# A minibinder against a Microbulbifer glycosyl transferase domain

A phenylalanine stood out on a helix near the target's C terminus, surrounded by isoleucines, a methionine and a second phenylalanine. That target was a glycosyl transferase family 28 C-terminal domain-containing protein from Microbulbifer.

Target sequence: MSLIFLTTGTRAPFDRLVRIVDHWAEKNPGVQIVAQIGTGRYRPRHIEATRFLCRGDYQVLARDCRLMIAHAGMGSVLSALEHGKPLVMMPRNDLHGECTNDHQFGTARRISGLPGVYTVHNAAQLIQRLDNHHELRAPDQMQASPRQLELAQFIMGFIKQLPQYESLEN

Starting minibinder: DDEDYDELMDKLEKLIAKIAERKHGTYSEEHDRKIEELMKHIKSEGDSPDDLINVIIELIRKLNQ

This is the structural model for those sequences.
């Protein structure tokens, strides 16, 4: 049984996203969906929903899912990349009264070219991605610039040089 | 904006701490203090949010190896 993890973040409701996924789940009972819905007012009927997850429970769901569905939040994107999960992402939209600032659009702009991140803007696009969810690719490794690689290597070198505290005799 | 930068720096610090714990097998408050010094250095370099995203992705790749 495939597990899908839906999160709308914790800052603002995203009932439009939750409703679309809930209705899709009704037609796809072989897929388990667990959702963090925050302050949303829509009460899903076909998915398991929790308002707020502690960090540990969030990490378990992100680790164990086959697919993440999320709002366009930096934390959700980084979690999907960290756990190697394909991500279907919907930015909030002021036209739907979702009380977004430019933050969601900035995030979408930064990540729109990442492998394994699939941006959708409406129900039809979301449903199409979900109907074909088995075809969604996990994130590929991005090619970092030489300067970005240098910084990453510097960080790794720093970590390796951290003191080792021994309880053993020399 | 500044909120994105702060979120990225927080994620980077937690990722660095996770890699350190895996490499050394233990959690240490001295490691946290040194990692905080590293984070101050990284912040002073002035990398853009887009650059930090790519660094985080590279570190995630190394963690998964």
């Amino acid at each position: 049984m495939s597990l899908i993890f839906l999160t709308t973040g914790t800052r603002a409701p995203f009932d439009r996203l939750v409703r679309i996924v809930d209705h899709w789940a009704e037609k796809n009972p072989g897929v388990q969906i667990v959702a963090q819905i925050g302050t949303g007012r829509y009460r899903p009927r076909h998915i398991e929903a929790t308002r707020f997850l502690c960090r540990g429970d969030y990490q378990v769901l992100a680790r164990d899912c086959r697919l993440m569905i999320a709002h366009a939040g930096m934390g959700s994107v980084l979690s999907a990349l960290e756990h190697g999960k394909p991500l279907v992402m919907m930015p909030r939209n002021d036209l739907h009264g979702e009380c977004t600032n430019d933050h969601q659009f900035g995030t979408a702009r930064r990540i729109s070219g990442l492998p394994g991140v699939y941006t959708v803007h409406n129900a039809a696009q979301l449903i199409q991605r979900l109907d074909n969810h088995h075809e969604l690719r996990a994130p590929d490794q991005m090619q970092a610039s030489p300067r970005q690689l240098e910084l990453a290597q510097f960080i790794m070198g720093f970590i390796k040089q951290l003191p080792q505290y021994e309880s053993l005799e020399n | 904006d500044d909120e994105d930068y702060d979120e990225l720096m927080d994620k980077l610090e937690k990722l660095i701490a996770k890699i350190a714990e895996r490499k050394h097998g233990t959690y240490s408050e001295e490691h946290d203090r040194k990692i905080e010094e590293l984070m101050k250095h990284i912040k002073s370099e002035g990398d853009s949010p887009d650059d930090l995203i790519n660094v985080i992705i590279e570190l995630i790749r190394k963690l998964n190896q």

Every structure and effect I describe was computed, and none was confirmed by experiment. The three-helix binder had 65 residues, so higher numbers belong to the target, and lower ones to the binder unless I say otherwise. Each mutant was made from, and compared with, the best design so far, which I call the reference.

## The phenylalanine pair

We begin with Leu38 to Trp, on the binder's second helix, where leucine lay against the target's Phe154 and Phe158. Swapped into the reference, this change severely impaired predicted binding. No reliable complex emerged, perhaps because the indole was too bulky to fit.

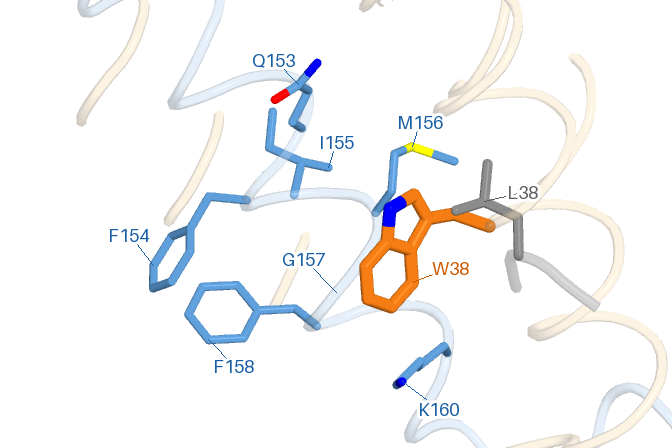
Leu38 to Trp near Phe154 and Phe158, with the old side chain gray, the new one orange and target residues blue. In every panel, a dashed line is a polar contact in that particular model; a bond that most other predictions lack is treated as absent in the text.

Leu38 to Val altered the same contact with both rings. In its presence, modelled binding appeared essentially unaffected, and the reference stayed. Valine still reached both phenylalanines, and Ile35 joined in against Phe158, possibly making up for the shorter side chain.

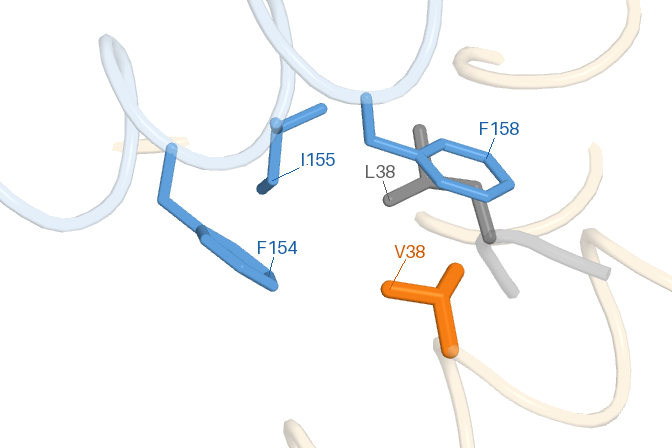
Leu38 to Val beside the target's Phe154, Ile155 and Phe158.

## The target's tail and the binder's third helix

The next mutant paired His24 to Leu with His31 to Tyr. Both histidines touched Leu162, and they hydrogen-bonded to the backbones of Ile159 and Pro163, respectively. Predicted affinity stayed near baseline, and neither change was kept. Leu24 lost its hydrogen bond, while Tyr31 retained its own and spread across Pro163 and Tyr165, so a loss and a gain may have cancelled.

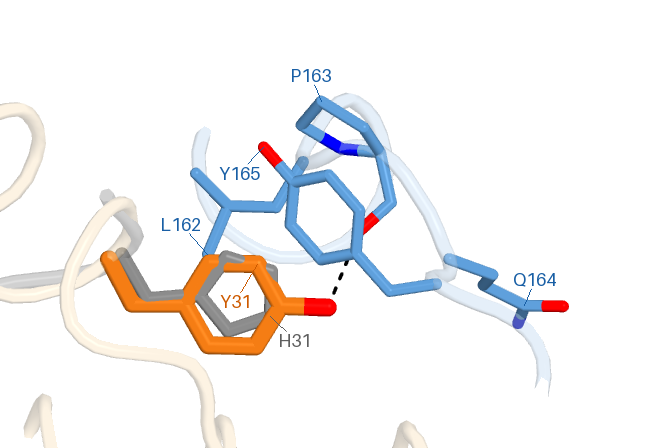
His31 to Tyr near the target's Leu162, Pro163 and Tyr165, with the old binder laid onto the new pose.

Then came Glu30 to Asp, Asp50 to Met and Lys62 to Met. Glu30 had rested on Tyr165, Asp50 had formed a salt bridge with Arg110, and Lys62 had touched Met156. The predicted grip tightened, and this became the reference. Asp30 hydrogen-bonded to Tyr165, Met50 traded the salt bridge for Leu114, and Met62 met Ala152 and Met156. Methionine plausibly suited those nonpolar surfaces, though no single change could take the credit.

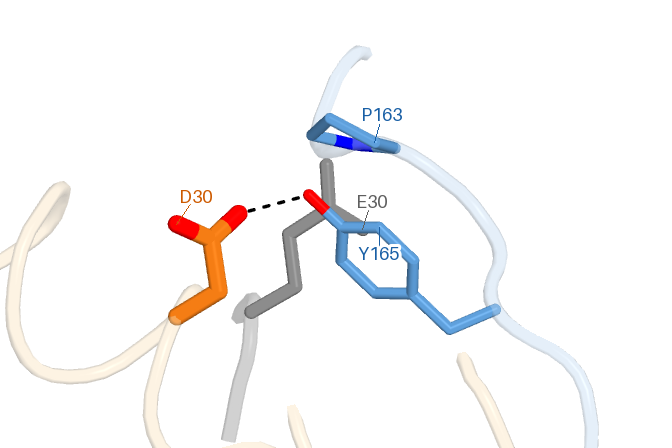
Glu30 to Asp beside the target's Pro163 and Tyr165.

His41 to Glu came with Leu59 to Phe. The histidine had leaned on Phe154, and the leucine on Ala152, Ile155 and Met156. Here computed binding suffered badly, leaving no trustworthy pose. Either a charge beside Phe154 or crowding at position 59 could have been responsible.

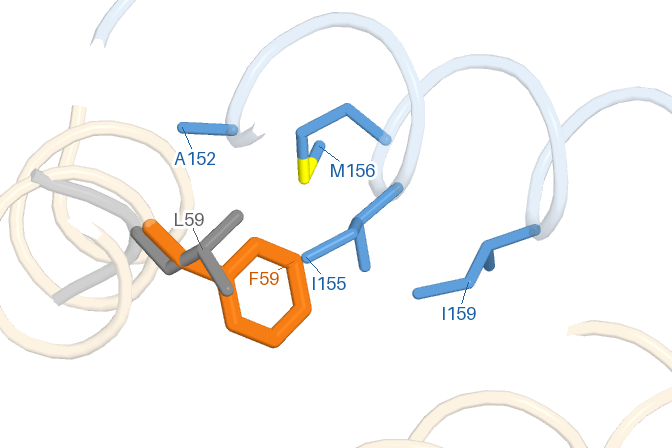
Leu59 to Phe among the target's Ala152, Ile155, Met156 and Ile159.

## The His103 patch and the hydrophobic helix

Asp1 to Ser replaced a terminal residue that hydrogen-bonded to His103. The affinity prediction came back roughly flat, so the reference stood. Serine only grazed Arg110, suggesting that the original bond was worth little.

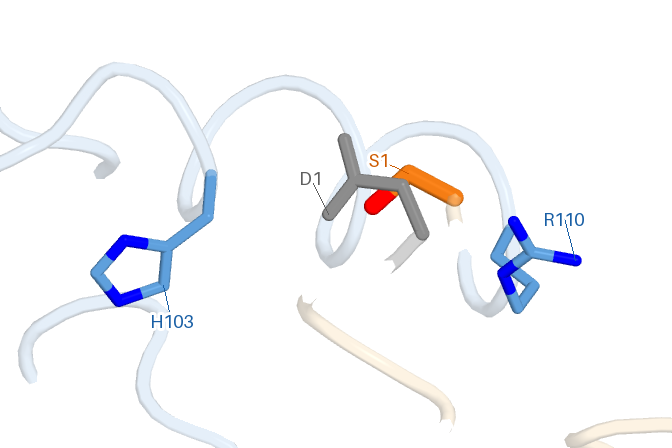
Asp1 to Ser near the target's His103 and Arg110.

Glu3 to Tyr and Val55 to Thr involved separate patches: Glu3 touched His103, while Val55 sat against Gln148, Leu151 and Ala152. Introduced into the reference, the pair greatly impaired predicted binding. Tyr3 stayed on His103, but Asp4 came off it, and Thr55 lost Gln148. A hydroxyl among nonpolar neighbors may have been costly, as may the tyrosine's bulk.

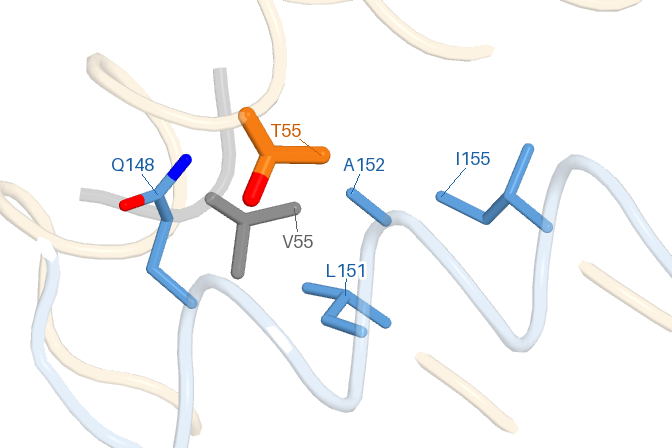
Val55 to Thr beside the target's Gln148, Leu151 and Ala152.

Now consider Leu38 to Val, Leu59 to Ala and Ile60 to Pro. The old residues touched, in turn, the phenylalanine pair, the patch around Ile155, and Glu82. With all three changes present, modelled binding appeared about the same, and none was retained. Val38 held its partners, while Ala59 and Pro60 had no lasting ones. New contacts from Leu12 to Ile155, and from Ile16 and Ile35 to Phe158, may have compensated.

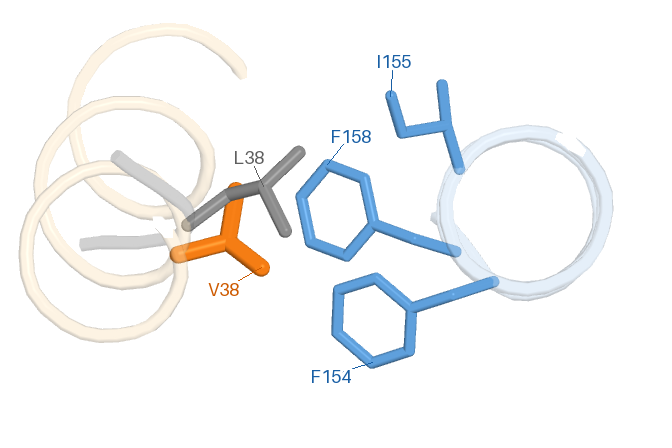
Leu38 to Val with the target's Phe154, Ile155 and Phe158.

Glu3 to Tyr returned alongside Ile16 to Leu and Asp30 to Asn. Glu3 had contacted His103, Ile16 had lain on Ile155 and Ile159, and Asp30 had hydrogen-bonded to Tyr165. Against the reference, these changes sharply lowered predicted affinity. There was no dependable structure to explain why, although Tyr3 had now featured in two large losses.

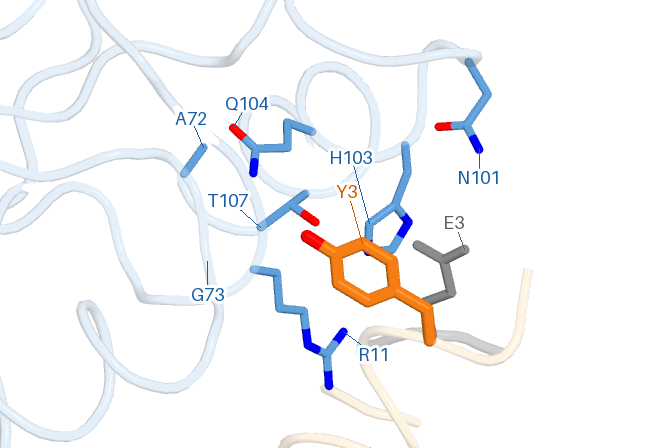
Glu3 to Tyr near the target's Arg11, His103 and Thr107, with the mutant laid onto the earlier design's pose.

Leu38 to His brought us back to the leucine on Phe154 and Phe158. The computed grip loosened greatly. Histidine still touched both rings, while the distant salt bridge from Asp4 to Arg110 disappeared. Taken with tryptophan and valine, this suggested that the position needed a modest aliphatic side chain, and that a polar ring was a poor substitute even when it fitted.

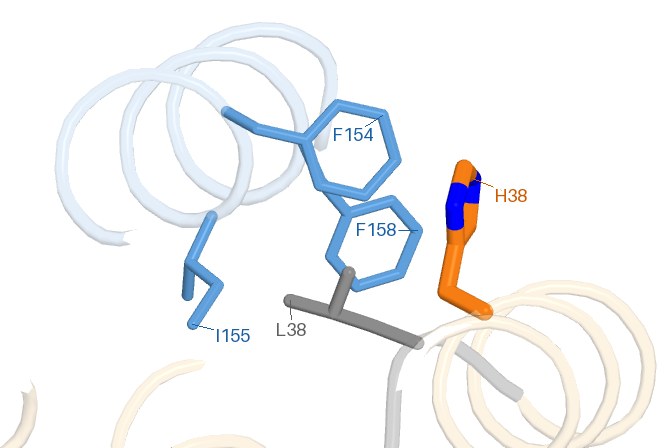
Leu38 to His against the target's Phe154 and Phe158.

## Along the target's helix and its flanks

Another mutant combined Glu29 to Lys, His31 to Arg and Asn54 to Gln. Glu29 had no regular partner, His31 engaged Leu162, Pro163 and Tyr165, and Asn54 hydrogen-bonded to Gln148. As for predicted binding, it was little affected, and the reference remained. Lys29 brushed Glu166 and Leu168, Arg31 kept only Leu162, and Gln54 lay on Ala144 and Gln148. Added packing there perhaps offset the losses at the tail.

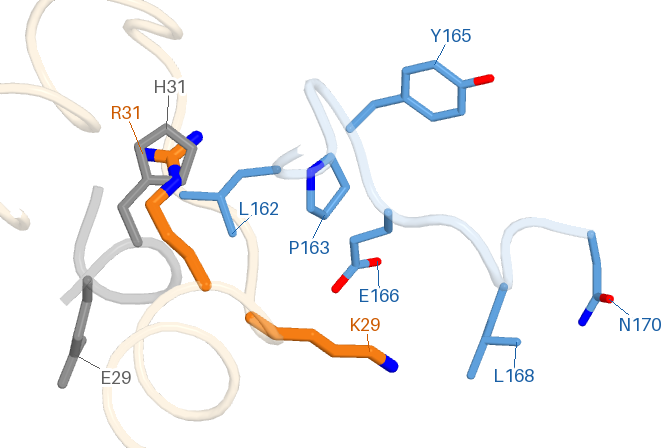
His31 to Arg and Glu29 to Lys near the target's Leu162, Tyr165, Glu166 and Leu168.

Lys18 to Arg was paired with Leu59 to Phe. The lysine had no stable contact in this reference, while the leucine touched Ala152, Ile155 and Met156. The affinity prediction came back higher, and both changes were carried forward. Phe59 lay on Ile155 and Met156 and reached Ile159, whereas Arg18 sat near a like charge, the target's Arg55. The ring seemed the likelier contributor, though it was never tested alone. Its acceptance here also cast suspicion on Glu41 in the earlier pairing.

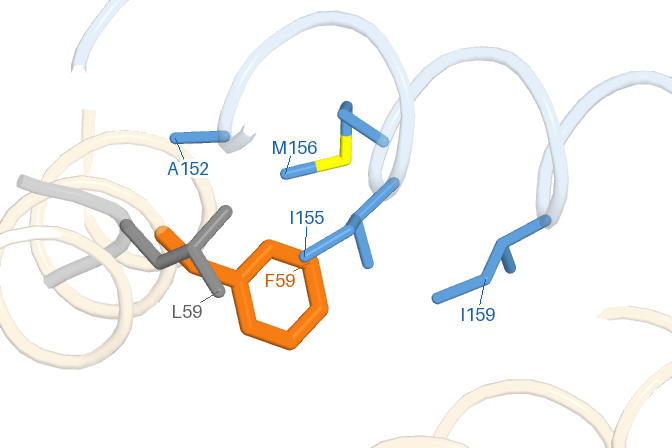
Leu59 to Phe with the target's Ala152, Ile155, Met156 and Ile159.

Next were Lys11 to Thr, His41 to Leu and Val55 to Trp, at residues touching Gly75, Phe154 and the patch around Leu151, respectively. Placed in the reference, they drastically impaired modelled binding. The binder found no convincing placement. Tryptophan may have overfilled the space at 55, but the other changes could not be excluded.

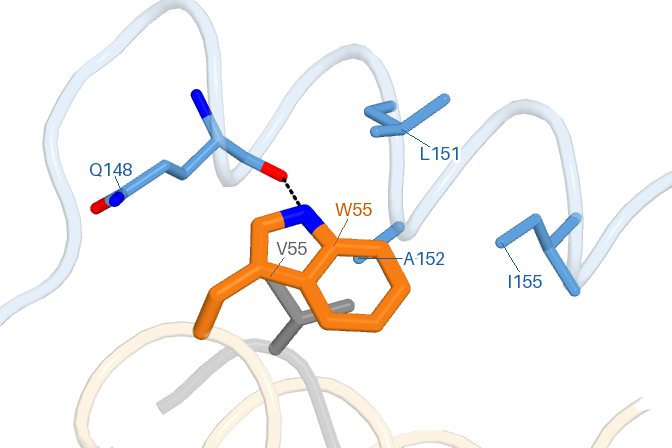
Val55 to Trp among the target's Gln148, Leu151, Ala152 and Ile155.

Arg61 to Asn changed a third-helix residue that merely skimmed Gln141 and Met142. In its presence, predicted binding appeared enhanced, making this the reference. Asn61 had no persistent target contact, so local interactions did not explain the gain. Lys11 picked up Leu78 and a salt bridge to Glu82, and Leu12 met Ile155, hinting that the binder had settled differently.

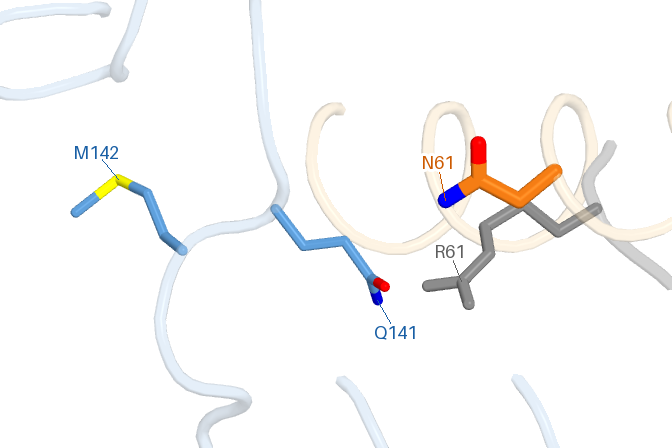
Arg61 to Asn near the target's Gln141 and Met142.

## The second helix and the tail

His31 to Arg, on its own, replaced the ring that touched Leu162 and Tyr165 and hydrogen-bonded to the Pro163 backbone. Relative to the reference, computed affinity stayed about level, and the change was not adopted. Arginine preserved the Leu162 contact and the backbone bond, which apparently sufficed even though neighboring hydrogen bonds to Gln164 and Tyr165 were lost.

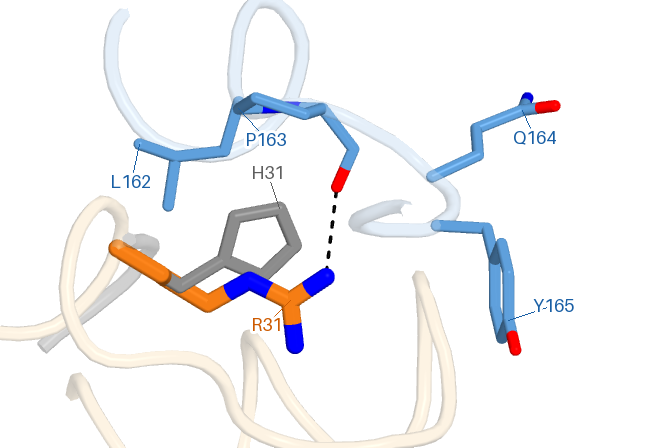
His31 to Arg beside the target's Leu162, Pro163, Gln164 and Tyr165.

Glu29 to Pro, His31 to Arg and Leu38 to His all fell on the second helix. Glu29 had lacked a steady partner, His31 had held the tail, and Leu38 had met the phenylalanines. The predicted grip loosened dramatically, with no credible pose. His38, already damaging alone, was the likeliest cause, though proline may also have disturbed the helix.

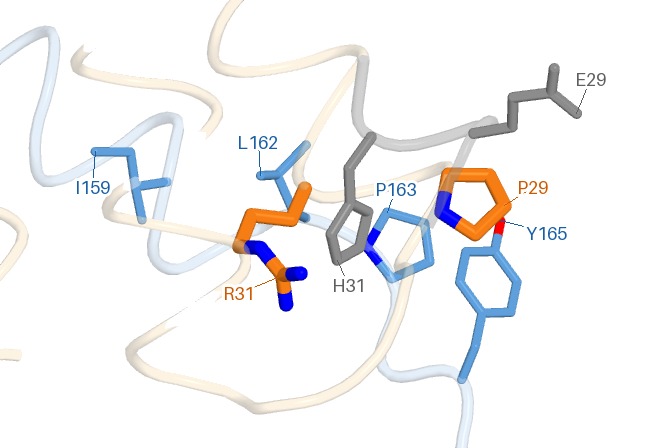
His31 to Arg and Glu29 to Pro near the target's Leu162, Pro163 and Tyr165, with the mutant laid onto the earlier design's pose.

## The whole interface

The best design carried Lys18 to Arg, Glu30 to Asp, Asp50 to Met, Leu59 to Phe, Arg61 to Asn and Lys62 to Met. It was predicted to bind far better than the start, with a confidently modelled interface.

Final sequence: DDEDYDELMDKLEKLIARIAERKHGTYSEDHDRKIEELMKHIKSEGDSPMDLINVIIEFINMLNQ

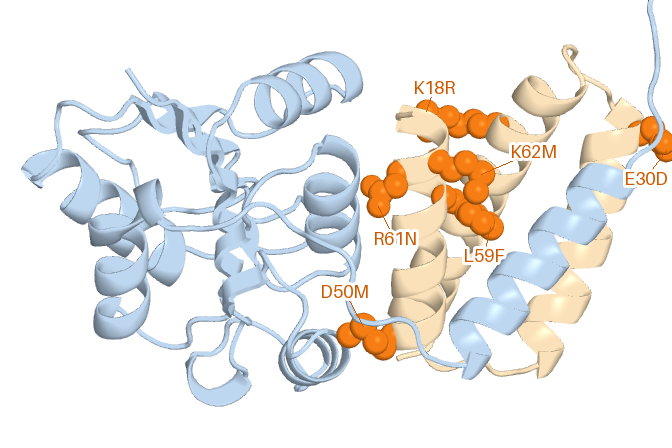
The final complex, with the target pale blue, the binder pale orange and side chains that differ from the start as orange spheres.

So what did this target want? The predictions favored a nonpolar face against its helix from Leu151 to Ile159, supplied by the binder's Leu12, Ile16, Ile19, Leu38, Ile42, Val55, Phe59 and Met62. Position 38 gave the clearest lesson: leucine or valine suited the phenylalanine pair, while tryptophan and histidine were residues to avoid. Position 59 was more forgiving of size, at least in combination with other changes.

Around that core, the favored design placed Met50 on Ile111 and Met142 and matched the target's charges, with Asp4 at Arg110, Lys11 and Arg18 at Glu82, and Glu45 and Asp47 at Arg147. His24, Asp30 and His31 hydrogen-bonded to the tail, though both histidines proved replaceable, and asparagine was preferred to arginine at 61. More tentatively, since the evidence came from combined changes, the predictions favored keeping Glu3, His41 and Val55, and avoiding an acid beside Phe154 or a polar or bulky side chain at 55.